Designing a minibinder against a Clostridium ferric uptake regulator

The surface covered by the binder lay near the amino terminus of the target, a Fur family ferric uptake regulator from Clostridium. It consisted of helices and neighboring loops, with hydrophobic side chains set among lysines and acidic residues. The binder was a helical protein of 76 residues. All structures and outcomes described here were computed, and none was tested by experiment.

Target sequence: MKKKTTDISNLSEKLISNGYKITKQRCEIIKAIYENSVHMNADEIYKKVKHKKIGLSTVYRNLMILETVGIIKRINAANTSYYELQSIGEIDIHAKCIRCNKIVDIKKEKLEENAKKLIKNIKQERGSIINSASIVLSVICEKCKSEIILNRNSNKGRDG

Starting binder sequence: QSVYEYFFNRLAEIKREHPDIYDLYRDASFKLAGAIDDDESDTAEGVEQFRRLSEAAMPRLRAEVEERRRAEEAAQ

In the binder's first helix, Tyr4 lay against target Lys24, Cys27 and Glu28 and hydrogen bonded to that glutamate, while binder Phe8 touched target Leu11 and Cys27. The second helix and the loop after it also met the target. Each variant was made from the best design so far, called the reference, and compared with it.

The first mutation, L11Y, was predicted to diminish binding sharply. Binder Leu11, in the first helix, had rested on target Ile8 and Ser9. With tyrosine there, the complex could not be modelled with confidence, so it is only an inference that the larger ring fitted poorly. The starting design remained the reference.

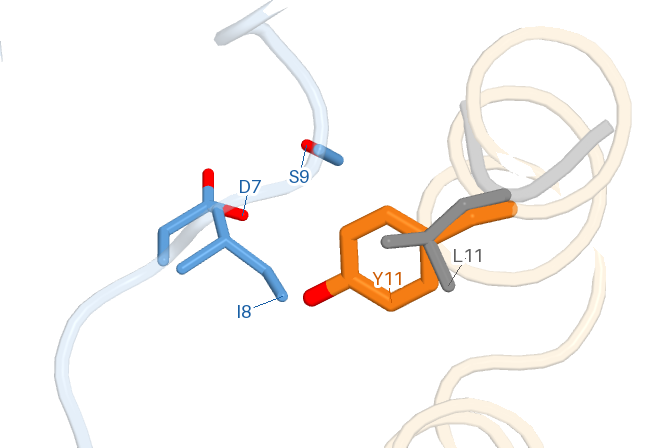
L11Y is laid onto the earlier design's pose, with the old side chain gray, the new one orange, and target Asp7, Ile8 and Ser9 blue. Here and below, any dashes link polar atoms that lie close in one sampled model; the description keeps to bonds found in a majority of the models.

F30M brought a large predicted loss. From the second helix, binder Phe30 had contacted target Ile8, Ile30, Lys31 and Tyr34. The variant had no reliable placement, but a flexible methionine, although hydrophobic, plausibly covered this patch less well than a broad ring.

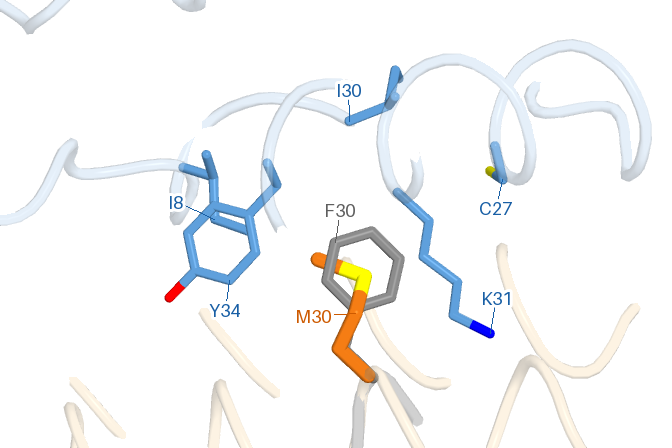
F30M is shown with target Ile8, Cys27, Ile30, Lys31 and Tyr34.

With L11E, predicted affinity fell steeply. A carboxylate replaced the hydrocarbon that had met target Ile8 and Ser9, and no trustworthy pose emerged. Burying a charge beside an isoleucine would probably have been costly.

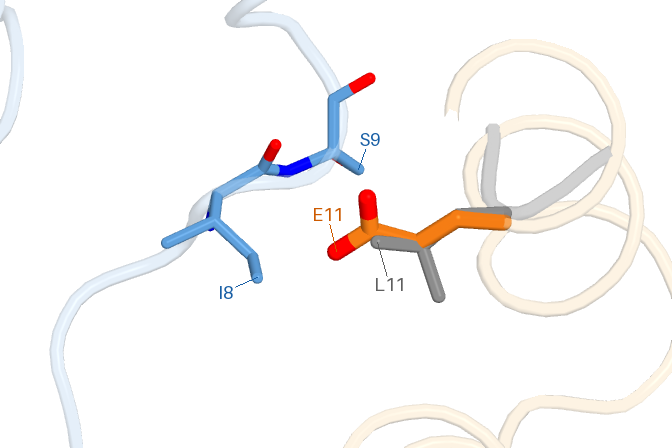
L11E is overlaid on the earlier design's pose beside target Ile8 and Ser9.

L11F was computed to be strongly unfavorable, again leaving the binding geometry uncertain. Because phenylalanine is nonpolar, hydrophobicity alone seemed insufficient next to target Ile8 and Ser9. Together, the substitutions at this position suggested that leucine's size and branched shape mattered too.

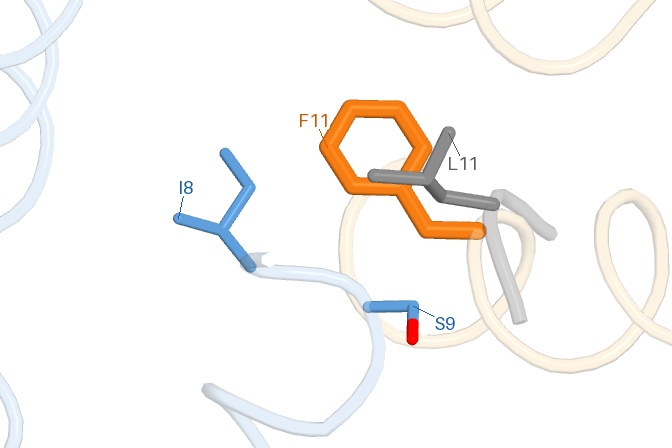
L11F appears next to target Ile8 and Ser9.

The modelled interaction got weaker with E5R. Binder Glu5, in the first helix, had leaned on target Ile22, whereas the arginine variant could not be placed reliably. The mutation reversed a charge, but the original contact was not a salt bridge and did not explain the loss.

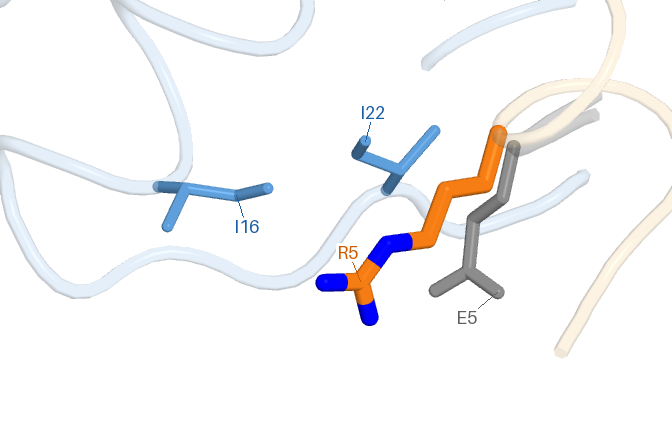
E5R is shown with target Ile16 and Ile22.

D38E was predicted to diminish binding greatly. Binder Asp38, in the loop after the second helix, had formed salt bridges with target Lys24 and Lys52. Glutamate kept the charge and added only a methylene, yet gave no dependable pose, suggesting that side chain length mattered in this loop.

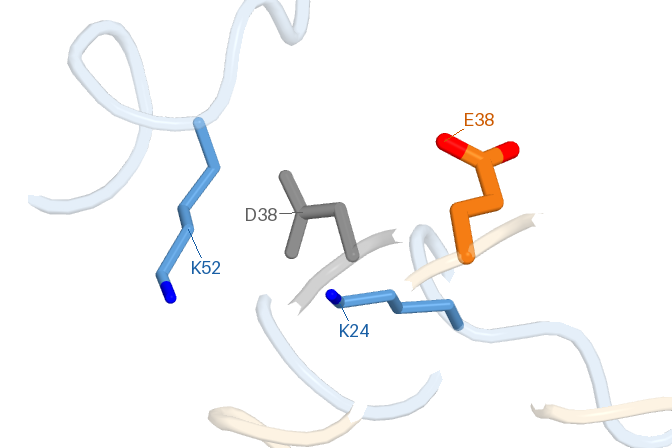
D38E is drawn with target Lys24 and Lys52.

Y22V produced a predicted loss. Binder Tyr22, in the second helix, had hydrogen bonded to target Asp7 and lain against target Ser9. The new contacts were uncertain, but valine has no hydroxyl and probably lacked the reach to engage this loop.

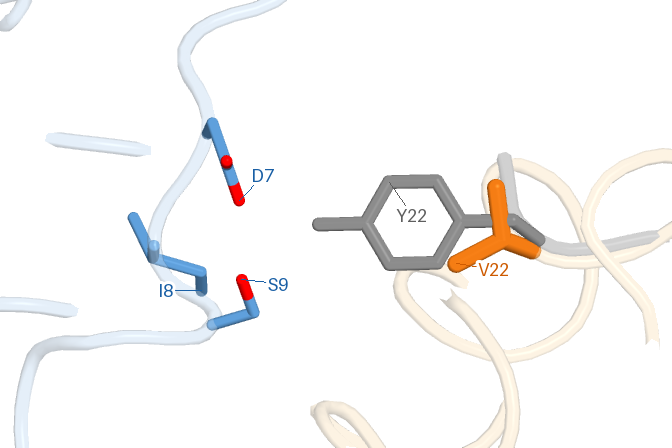
Y22V appears beside target Asp7, Ile8 and Ser9.

Predicted affinity fell with D27N. Both aspartate and asparagine at this second-helix position hydrogen bonded to target Tyr34, so the contacts alone did not account for the difference. One possibility is that a charged carboxylate accepted the tyrosine's hydrogen bond better than a neutral amide did.

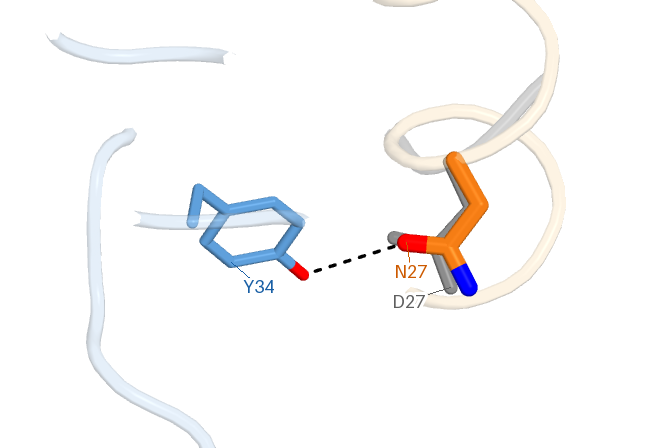
D27N is shown with target Tyr34.

F30H made the modelled interaction much weaker, and the binder's position became uncertain. Histidine retained a ring, but a smaller and more polar one. Taken with the methionine result, this suggested that the patch around target Ile8, Ile30 and Tyr34 preferred a side chain that was both aromatic and nonpolar.

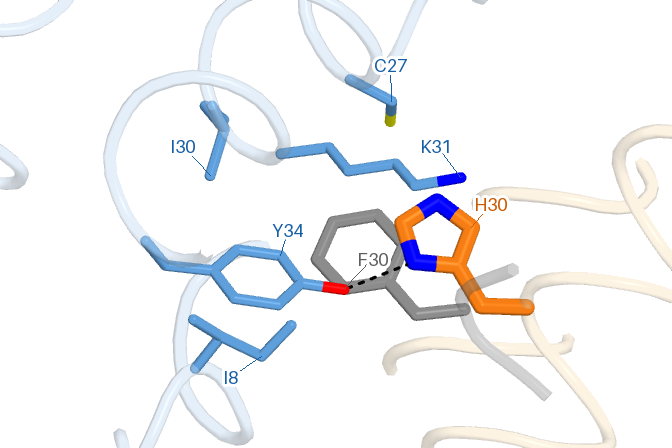
F30H is drawn among target Ile8, Cys27, Ile30, Lys31 and Tyr34.

R26Y led to a large predicted loss. Binder Arg26, one helical turn from Phe30, had touched target Ile8 and Tyr34 and hydrogen bonded to the latter. No convincing complex was obtained with tyrosine, whose bulky, rigid ring may have been hard to accommodate. The reference was still the starting design.

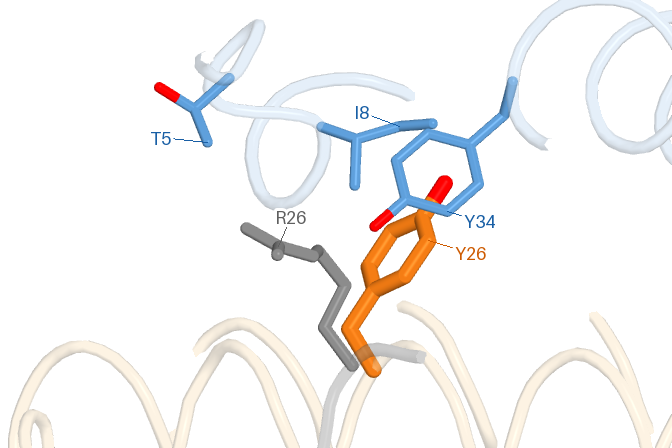
R26Y is shown with target Thr5, Ile8 and Tyr34.

G34S was predicted to boost binding greatly. Binder Gly34, in the second helix, had offered only a backbone hydrogen bond to target Lys52. Serine preserved it, added a hydrogen bond to target Glu28 and settled against target Lys31. Nearby, the backbone of binder Ile36 gained a hydrogen bond to target Lys24, as did binder Ser41, although binder Phe8 lost contact with target Cys27. A small hydroxyl-bearing side chain apparently suited this charged area. The variant became the reference.

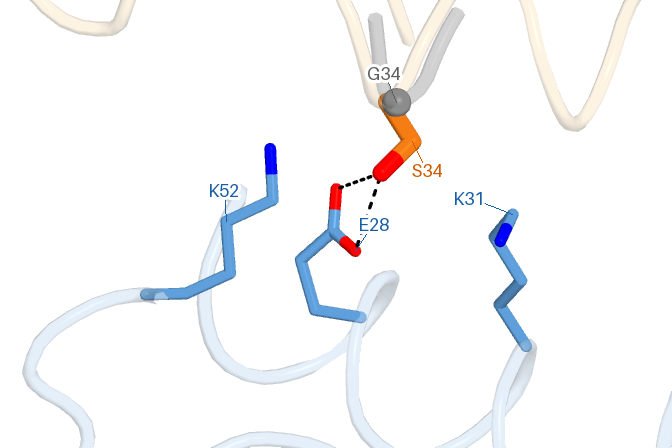
G34S appears with target Glu28, Lys31 and Lys52.

Adding K31P gave a predicted gain. Binder Lys31 had only grazed target Lys31 and Glu35, and proline did the same. The differences lay elsewhere: binder Tyr22 gained hydrogen bonds to the backbone of target Ile8 and Ser9, binder Lys15 gained contact with target Ser9, and binder Ser41 lost its bond to target Lys24. Proline usually disturbs a helix, and here it may have adjusted how the second helix sat. The mutation was carried forward with G34S.

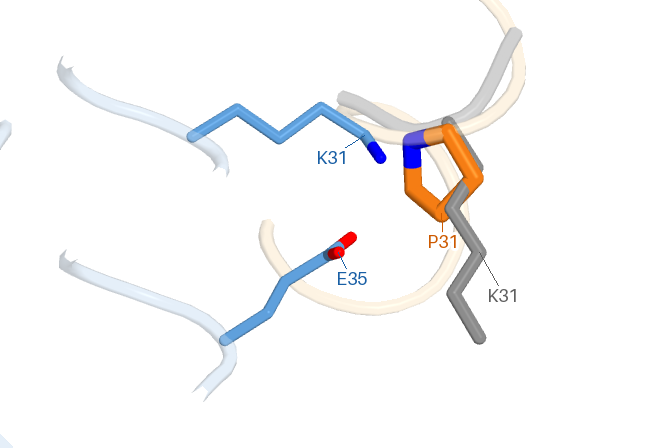
Binder mutation K31P is shown with target Lys31 and Glu35.

With R26V, predicted affinity rose. In the reference, binder Arg26 had contacted target Ile8 and Tyr34, with hydrogen bonds to that tyrosine and the backbone of target Thr6. Valine kept only the packing against Tyr34. However, binder Asp23 gained a hydrogen bond to target Thr5, binder Lys15 gained packing against target Asp7, and binder Phe8 exchanged target Ser12 for Ile8. A compact side chain may have let its neighbors settle in a way tyrosine could not, though tyrosine had been tested in a different background. This variant became the reference.

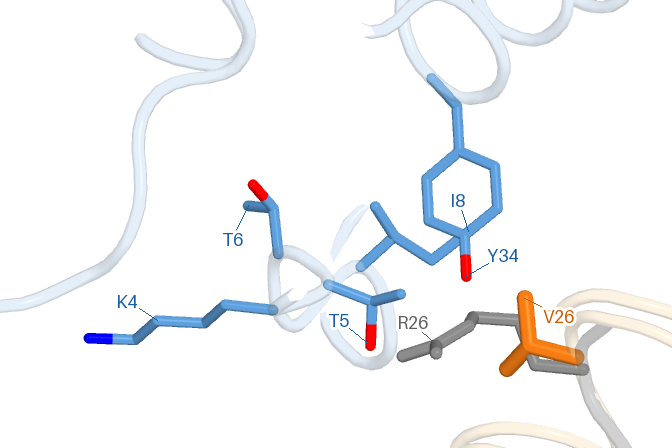
R26V is drawn with target Lys4, Thr5, Thr6, Ile8 and Tyr34.

D38N was computed to be unfavorable. Binder Asp38 had retained its salt bridge with target Lys24 in the reference; asparagine still lay against that lysine but offered a neutral hydrogen bond instead. A close approach of like charges, binder Arg68 and target Lys2, also disappeared without offsetting the loss. Alongside D38E, this implied that both charge and short length mattered, and aspartate stayed.

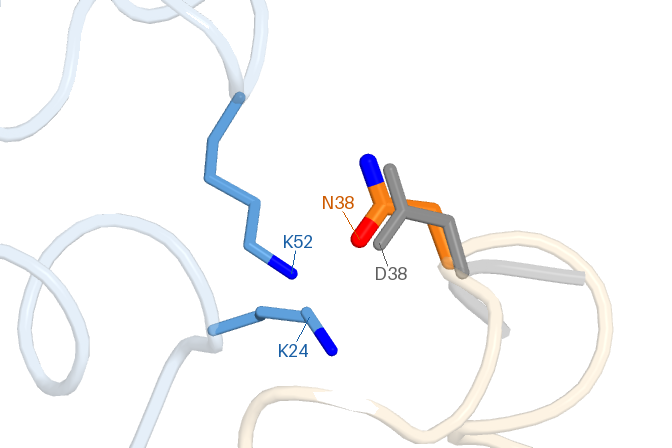
D38N appears beside target Lys24 and Lys52.

K15R left predicted affinity essentially unchanged. At this first-helix position, arginine reproduced lysine's packing against target Asp7 and Ser9 and its salt bridge with Asp7, so either positive side chain seemed adequate. Binder Arg68 again ceased to lie close to target Lys2, with no evident benefit. The reference kept lysine.

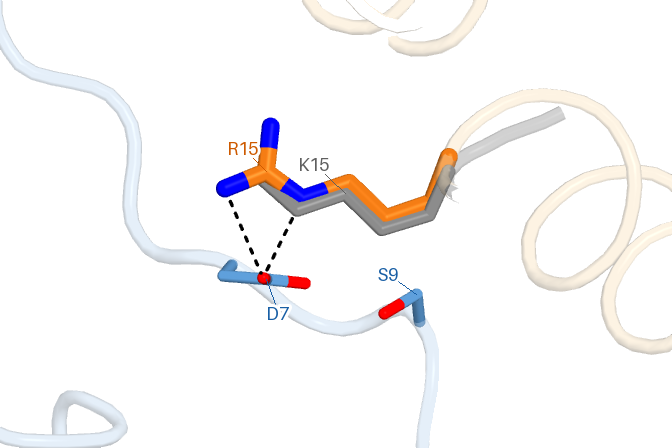
K15R is shown with target Asp7 and Ser9.

The modelled interaction became far weaker with S34A. Alanine maintained the contact with target Lys31 and the backbone bond to target Lys52, but lost serine's hydrogen bond to target Glu28. The backbone bonds from binder positions 34 and 36 to target Lys24 vanished too. This pointed to the hydroxyl, more than added bulk, as the source of serine's advantage, and serine was retained.

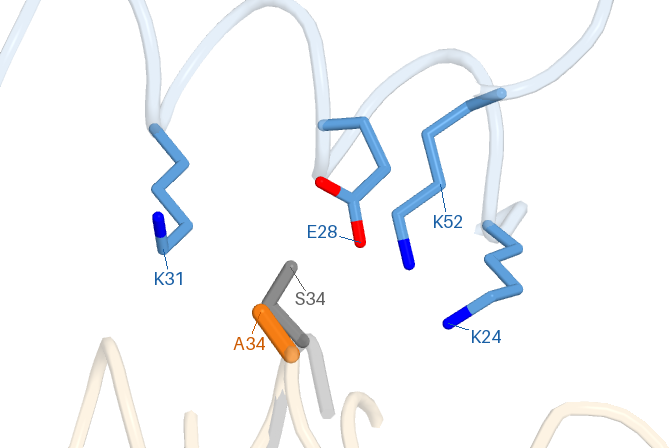
S34A is drawn with target Lys24, Glu28, Lys31 and Lys52.

The best design overall combined G34S, K31P and R26V. It showed a large predicted gain over the start, and its interface was modelled with confidence.

Final binder sequence: QSVYEYFFNRLAEIKREHPDIYDLYVDASFPLASAIDDDESDTAEGVEQFRRLSEAAMPRLRAEVEERRRAEEAAQ

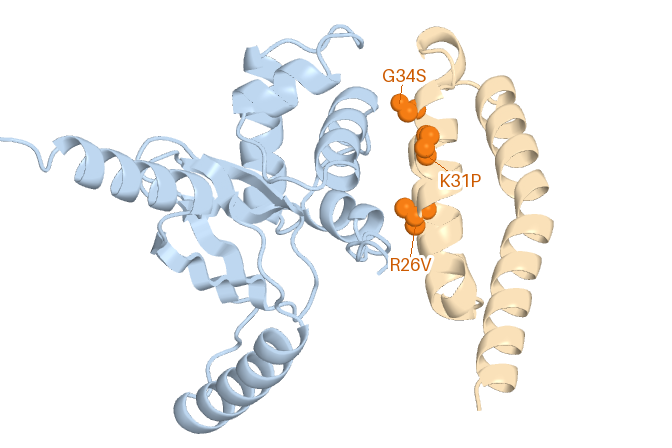
The final complex has the target in pale blue and the binder in pale orange, with side chains that differ from the start as orange spheres.

For this target, the predictions favored a closely fitted hydrophobic center, with binder Leu11 against target Ile8 and Ser9, binder Phe30 across the patch around target Ile30 and Tyr34, and a compact valine at binder position 26. Binder Tyr4 and Phe8 extended the packing but were never varied. Proline was preferred to lysine at binder position 31, probably for an indirect reason.

Around that center, the predictions favored specific polar partners on the binder: Ser34 for target Glu28, Asp38 for target Lys24, Asp27 for target Tyr34, and Tyr22 plus lysine or arginine at position 15 for target Asp7. They argued against aromatic rings or glutamate at binder position 11, arginine at 5, valine at 22, tyrosine at 26, and methionine or histidine at 30. They also disfavored neutralizing binder Asp27 or Asp38, lengthening Asp38, or removing the hydroxyl of Ser34.